The target is an HTH luxR-type domain-containing protein from Sphingomonadaceae.

Target sequence: MAASQVASLTPRQRDVLQGMLAGLLNKQIAFSLGISEKTVKMHRAQLMLSLQTGTTAATVRVAVEAAFAPLFTRDHK

Starting nanobody, numbered sequentially along its chain: EVQLVESGGGLVQPGGSLRLSCAASGRLRNIVMMGWYRQAPGKGRELVAGIISAGGITGYADSVKGRFTISRDNAKNTLYLQMNSLRPEDTAVYYCAFIEIGSGSIFGGDFDYWGQGTLVTVSS

This is the structural model for those sequences.
Amino acid sequence: MAASQVASLTPRQRDVLQGMLAGLLNKQIAFSLGISEKTVKMHRAQLMLSLQTGTTAATVRVAVEAAFAPLFTRDHK
Amino acid sequence: EVQLVESGGGLVQPGGSLRLSCAASGRLRNIVMMGWYRQAPGKGRELVAGIISAGGITGYADSVKGRFTISRDNAKNTLYLQMNSLRPEDTAVYYCAFIEIGSGSIFGGDFDYWGQGTLVTVSS
């Protein structure tokens, strides 16, 4: 489940993932988070392994599903 | 300091339309996602529509899909919700919410900024 997969990431990995969803370049993500571009690239690689994705596009798709998961919660309980 | 102000709520008959606006003021940086939530009397707050900055990807709750349209004016940092074919069950206080990179997490519904809400009443 995409939401559970994303929840298993470290806080910093989730921050980097949110930057990818914002459409930012690695340099922009690094500036926003106060870390080096090298560290951003490392976090990107690690989060992709954790999400079991092989491309940026697949990674973003998982993140979108996780972000929109609340839209799929039925209010019938 | 960022401030969100919703407008466009009101009383409308079933089948009617309303357009909600959410104007952001203050210094906004890199917005990751914007969303509209609603809270009906005696119910919890629910996300009804969201838009992700990358590619303008939108999502809708099943209860509003096909009737509501979320959109954004990138030049003005204004978020819109066009609500058509309104039903009595759409009656709620509607809130806009924004999240910036490096702050809260969109994955847990932990948005950084929330408006004060605008009331929509759908009643004959």

All structures and binding effects described here are computed predictions, not experimental measurements.

## Position 105 in CDR3

With S105->D, the nanobody is predicted to bind better. The original serine only grazes the target's Q18, whereas the aspartate forms a salt bridge with the target's R14. Pairing a negative side chain with that positive one probably accounts for the gain. This variant becomes the current lead.

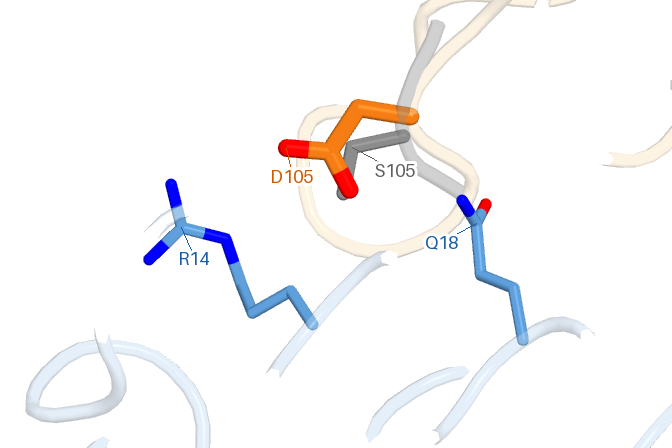
S105->D near the target's R14 and Q18, with the old side chain in gray, the new one in orange and target residues in blue. Each close-up shows one of several predicted models, with close polar atoms joined by dashes; a bond that most other predictions lack is treated as absent in the text.

## Positions 59 and 106

Combining G59->R in CDR2 with I106->Y in CDR3 greatly reduces predicted binding. In the current lead, G59 sits at the edge of the target's F68 and L71, while I106 rests against the target's Q18 and A67 and makes a backbone hydrogen bond to Q18. The variant cannot be placed reliably on the target. Both new side chains are larger, so crowding is plausible, but their effects cannot be separated. Neither is kept.

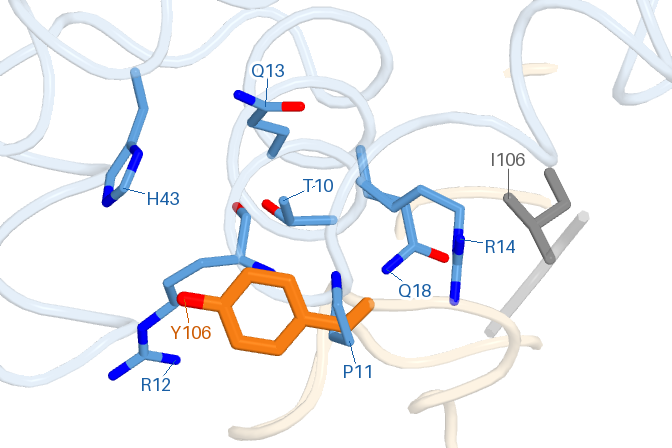
I106->Y, laid onto the earlier design's pose, with target residues including R14 and Q18.

## Proline at position 52

The CDR2 change I52->P is predicted to destabilize the complex severely. Isoleucine spans three hydrophobic target residues, L21, V64 and F68, and proline reaches only L21. The binder also shifts: its V32 trades the target's L21 for A22, and its framework residue L47 leaves P70 and L71 for F68. Proline's short, rigid ring seems unable to cover this patch, and I52 stays.

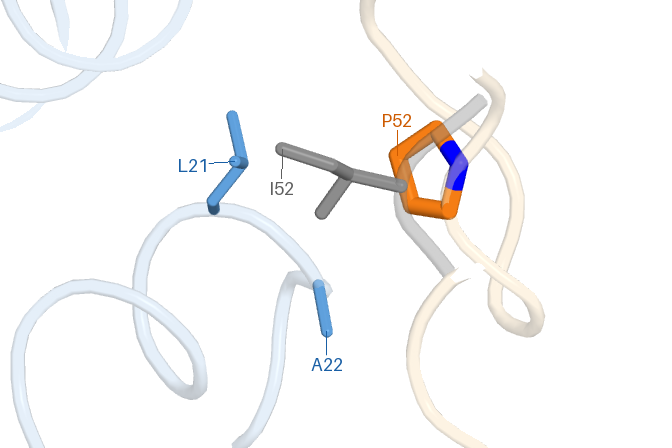
I52->P beside the target's L21 and A22, with the old binder laid onto the new pose.

## Asparagine at position 59

Carrying G59->N alone, the nanobody is expected to be a far weaker binder. Glycine's faint contact with the target's F68 and L71 gives way to a model with no dependable binding arrangement. Both variants that replace this glycine fare badly, suggesting that the site has little room or dislikes polar groups. The glycine remains.

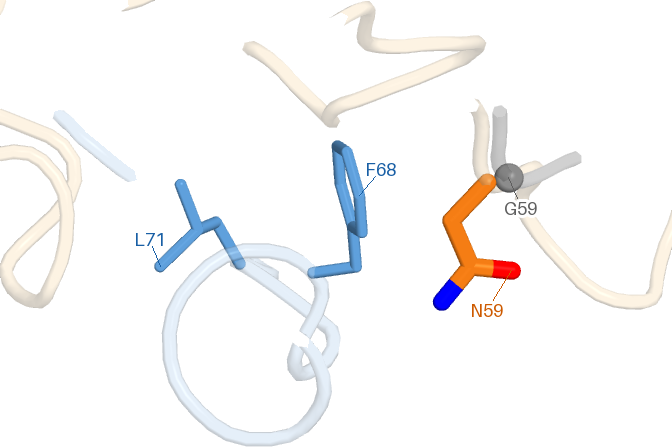
G59->N with the target's F68 and L71.

## Arginine at position 52

Predicted binding falls sharply with I52->R. The variant has no trustworthy pose, so its contacts cannot be read. A long, charged side chain is probably a poor substitute for isoleucine against the target's nonpolar L21, V64 and F68. The current lead is unchanged.

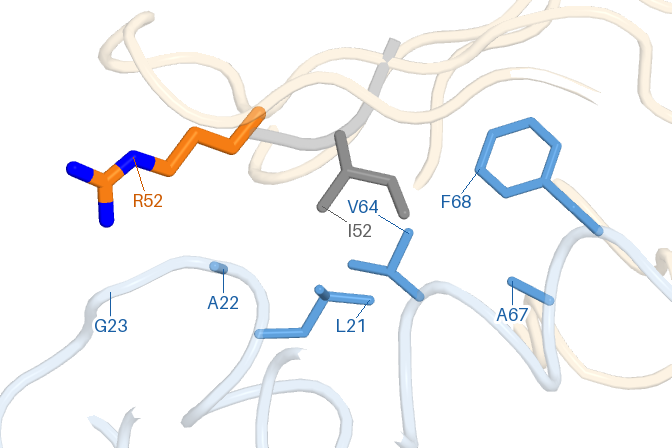
I52->R among target residues including L21, V64 and F68.

## Positions 99 and 101

Together, I99->A and I101->L in CDR3 are predicted to stabilize the complex. I99 only brushes the target's Q18, and alanine makes no lasting contact. At 101, leucine keeps isoleucine's contacts with the target's G19, S32 and L33, but exchanges L24 for Q18. The binder's L47 also loses touch with the target's P70.

Leucine's different branching may fit this surface better, or the smaller alanine may help the loop settle. Neither change is tested alone, and both enter the current lead.

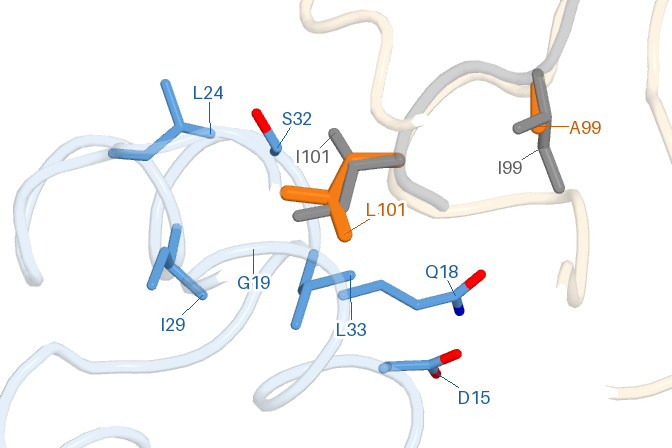
I101->L and I99->A with target residues including Q18, G19, L24, S32 and L33.

## Position 33 in CDR1

The M33->Y variant is predicted to bind much worse. Both methionine and tyrosine lie against the target's F68, and the binder's V32 even gains a contact with the target's A22, so the contacts do not explain the drop. A stiff ring may fit less easily here than a flexible chain. M33 is retained.

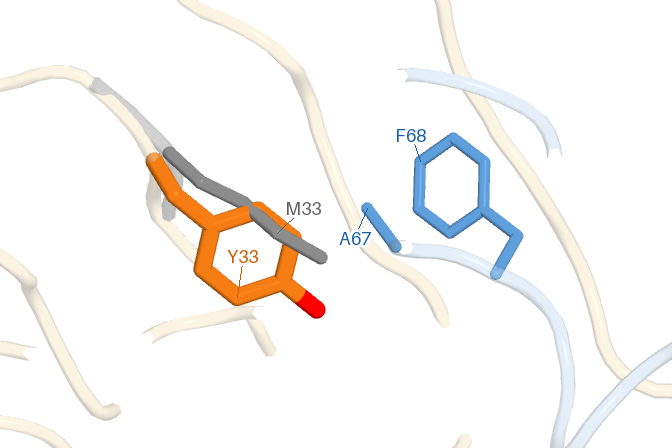
M33->Y next to the target's A67 and F68.

## Tyrosine at position 107

Making the CDR3 change F107->Y reduces predicted binding dramatically. Phenylalanine nestles among the target's V6, R14, L17, Q18, L21, A63, A66 and A67, while tyrosine retains only V6, Q18, A66 and A67. The two differ by just a hydroxyl, which suggests a snug, largely hydrophobic pocket with no place for an added polar group. The change is dropped.

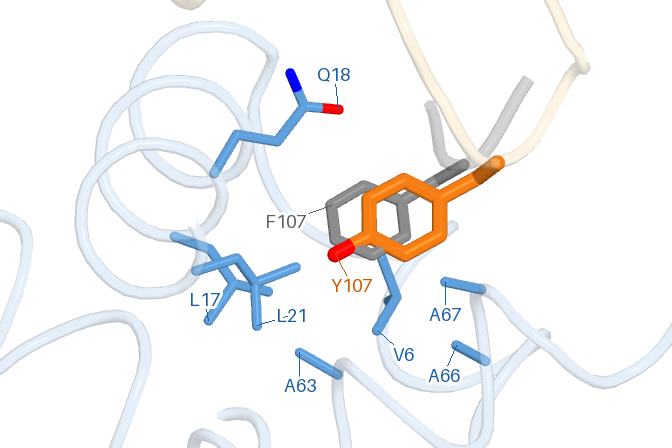
F107->Y with the target's V6, L17, Q18, L21, A63, A66 and A67.

## Isoleucine at position 107

F107->I is expected to give a much weaker binder. Of all the target residues surrounding phenylalanine, isoleucine touches only V6. Being hydrophobic is apparently not enough, as the pocket seems to need the reach and flat shape of the phenyl ring. The current lead keeps F107.

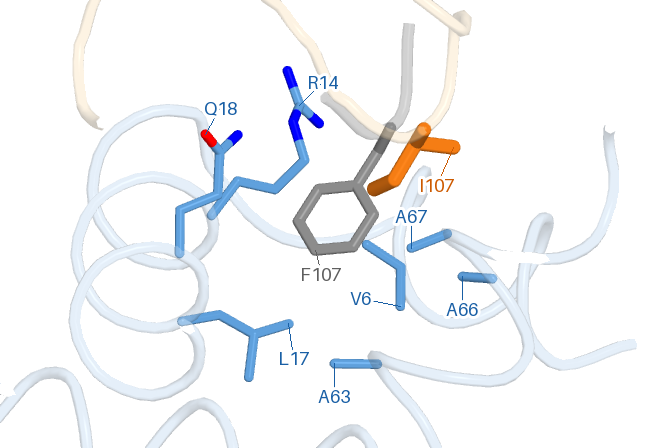
F107->I among target residues including V6, R14, L17 and A63.

## Position 112 in CDR3

Predicted binding is improved by D112->G. Neither residue contacts the target consistently. Elsewhere, the binder's L47 regains the target's P70 and its I106 loses A67, which offers no clear explanation. Removing a charge or freeing the backbone near the base of the loop may help indirectly. G112 joins the current lead.

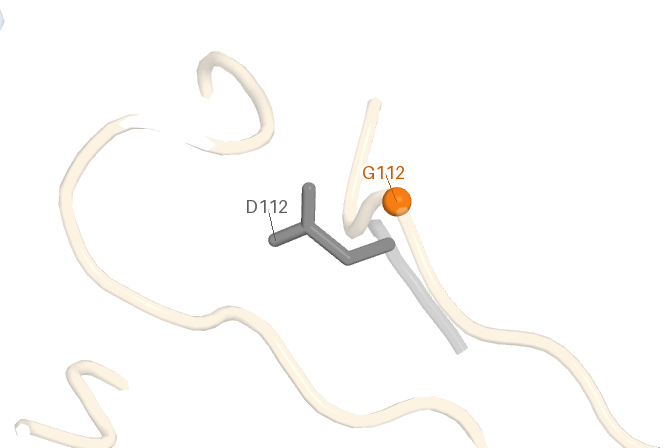
D112->G, with no target residue close enough to be drawn.

## Position 54 in CDR2

The A54->I change is expected to make a stronger binder. Alanine touches the target's L21 and shares a backbone-to-backbone hydrogen bond with it. Isoleucine preserves both interactions and extends to the target's G23 and V60. It likely buries more nonpolar surface without disturbing the backbone pairing, and the change is carried forward.

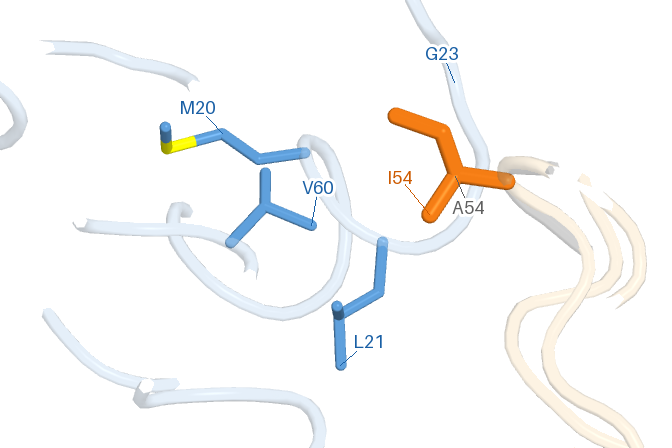
A54->I with the target's M20, L21, G23 and V60.

## Position 50 in CDR2

Introducing G50->I is predicted to destabilize the complex substantially. Glycine hardly meets the target's F68, while isoleucine presses against both V64 and F68, and the pose moves. The binder's M33 and I52 lose F68, and its L47 swaps L71 for A67 and F68. Its G104 gains a backbone hydrogen bond to the target's Q18.

The added bulk appears to displace neighbors that already fit well, so new contacts need not mean a better interface. G50 stays.

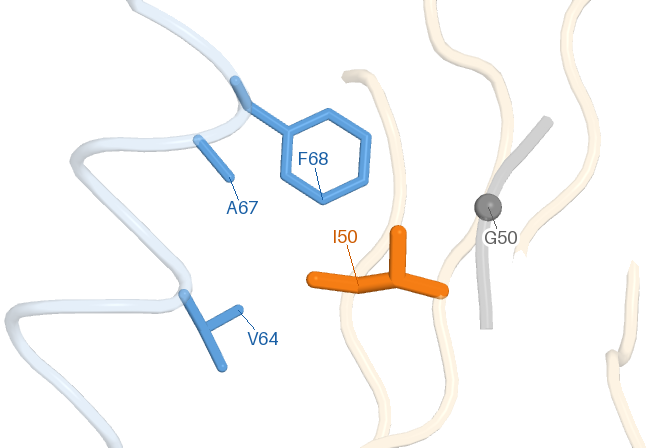
G50->I with the target's V64, A67 and F68.

## Position 29 in CDR1

R29->T leaves predicted binding essentially unchanged. Neither arginine nor threonine holds a contact with the target, so the positive charge here seems to contribute little. The current lead keeps its arginine.

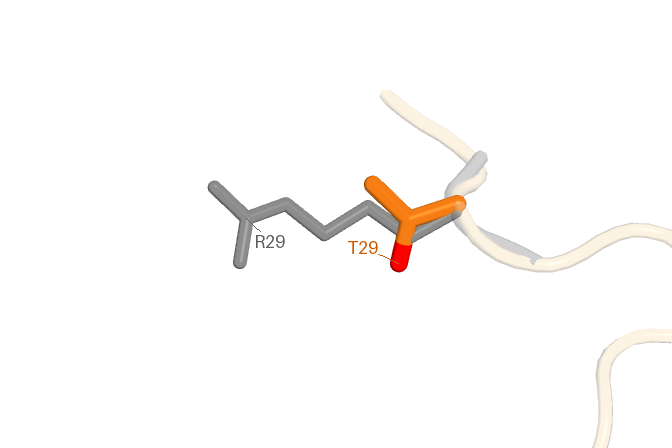
R29->T, with no target residue near enough to show.

## Position 110 in CDR3

After D110->E, the nanobody is predicted to bind about as well as the current lead. The side chain grows by one methylene and keeps its charge, and neither version engages the target steadily. The change is not adopted.

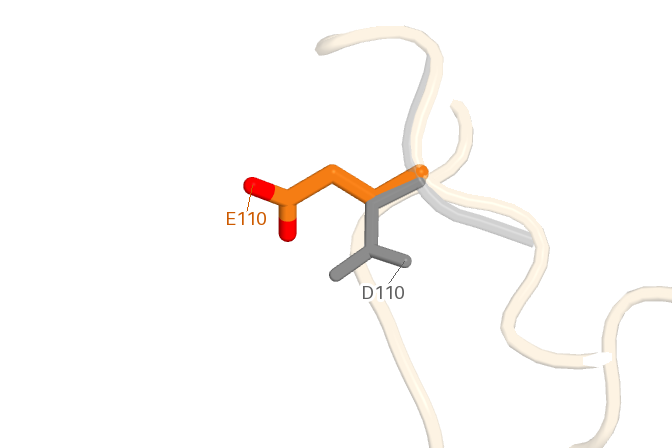
D110->E, with no target residue within drawing range.

## Position 53 in CDR2

The S53->L variant is predicted to bind worse. Serine sits against the target's A22, but leucine has no stable target contact. The binder's G104 picks up a backbone hydrogen bond to the target's Q18, evidently without making up the difference. This spot may suit a small side chain, and S53 remains.

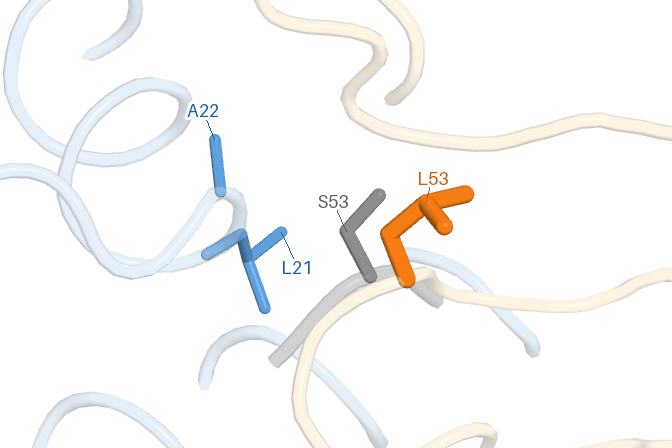
S53->L near the target's L21 and A22.

## Positions 52 and 57

Pairing I52->Y with I57->D in CDR2 leaves predicted binding heavily reduced. Tyrosine holds on to the target's V64 and F68 but loses L21, and aspartate gives up the contact that I57 makes with V64. The binder's F107 also loses the target's L21, while its L47 gains F68. A bulky ring and a charge could each upset this hydrophobic patch, so the loss cannot be assigned to one. Both isoleucines stay.

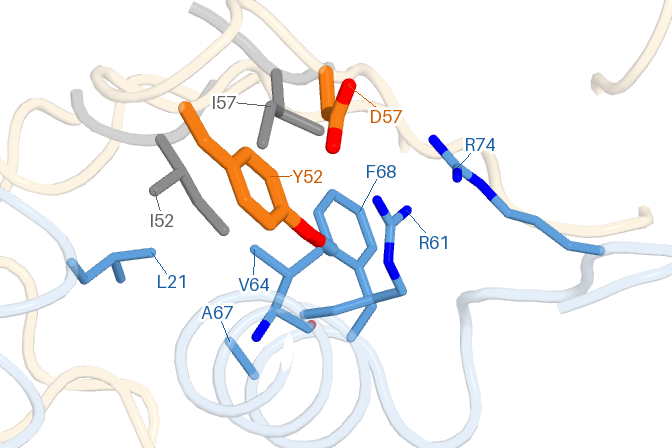
I52->Y and I57->D with target residues including L21, V64 and F68.

## Position 100 in CDR3

With E100->D, predicted binding stays about the same. Neither acidic side chain makes a persistent target contact. A backbone hydrogen bond appears between the binder's G104 and the target's Q18, but brings no clear benefit, and E100 is kept.

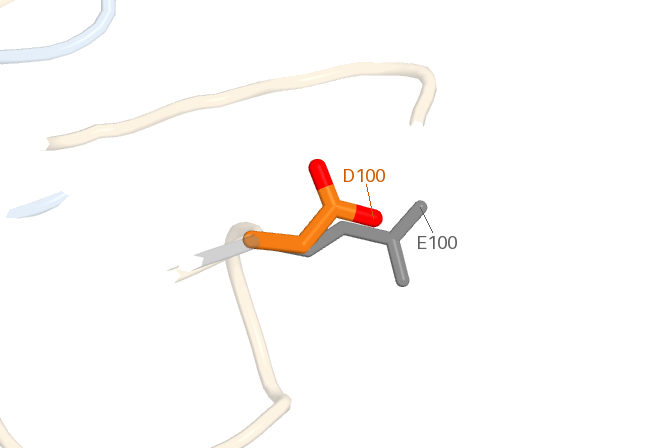
E100->D, with no target residue close enough to appear.

## What this target wants from a binder

The best design carries A54->I, I99->A, I101->L, S105->D and D112->G. It has a confidently modelled interface and is predicted to bind far better than the starting nanobody.

Final sequence: EVQLVESGGGLVQPGGSLRLSCAASGRLRNIVMMGWYRQAPGKGRELVAGIISIGGITGYADSVKGRFTISRDNAKNTLYLQMNSLRPEDTAVYYCAFAELGSGDIFGGDFGYWGQGTLVTVSS

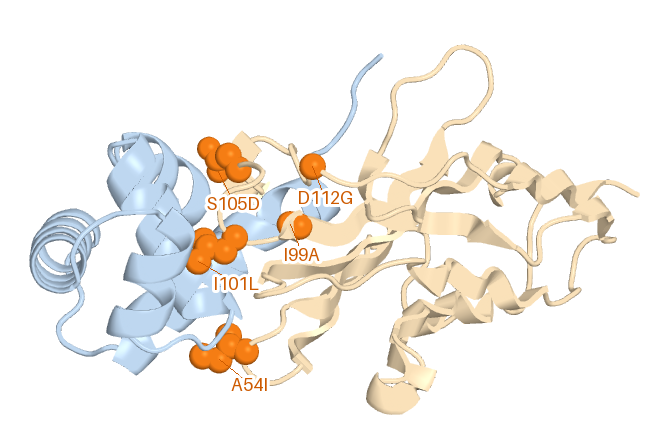
The final complex, with the target in pale blue, the binder in pale orange and side chains that differ from the start as orange spheres.

The predictions favor well-fitted hydrophobic side chains at the core. The binder's F107 fills the pocket that includes the target's V6, L17, L21 and A63, and its I52 bridges L21, V64 and F68. Around them, the binder's M33 meets F68, I57 meets V64, and L47 meets P70 and L71. A larger aliphatic residue is favored at binder position 54, reaching the target's G23 and V60. The binder's L101, favored together with A99, covers the target's Q18, G19, I29, S32 and L33.

The modelled polar links are aspartate at binder position 105 pairing with the target's R14, the binder's N30 hydrogen bonding to S32, and backbone hydrogen bonds from its I54 to L21 and its I106 to Q18. Away from direct contact, glycine is favored at binder position 112, while the changes tried at 29, 100 and 110 make little difference.

The predictions argue against adding bulk at the binder's G50, S53 and G59, putting tyrosine at 33, placing proline or arginine at 52, or trading F107 even for a close relative.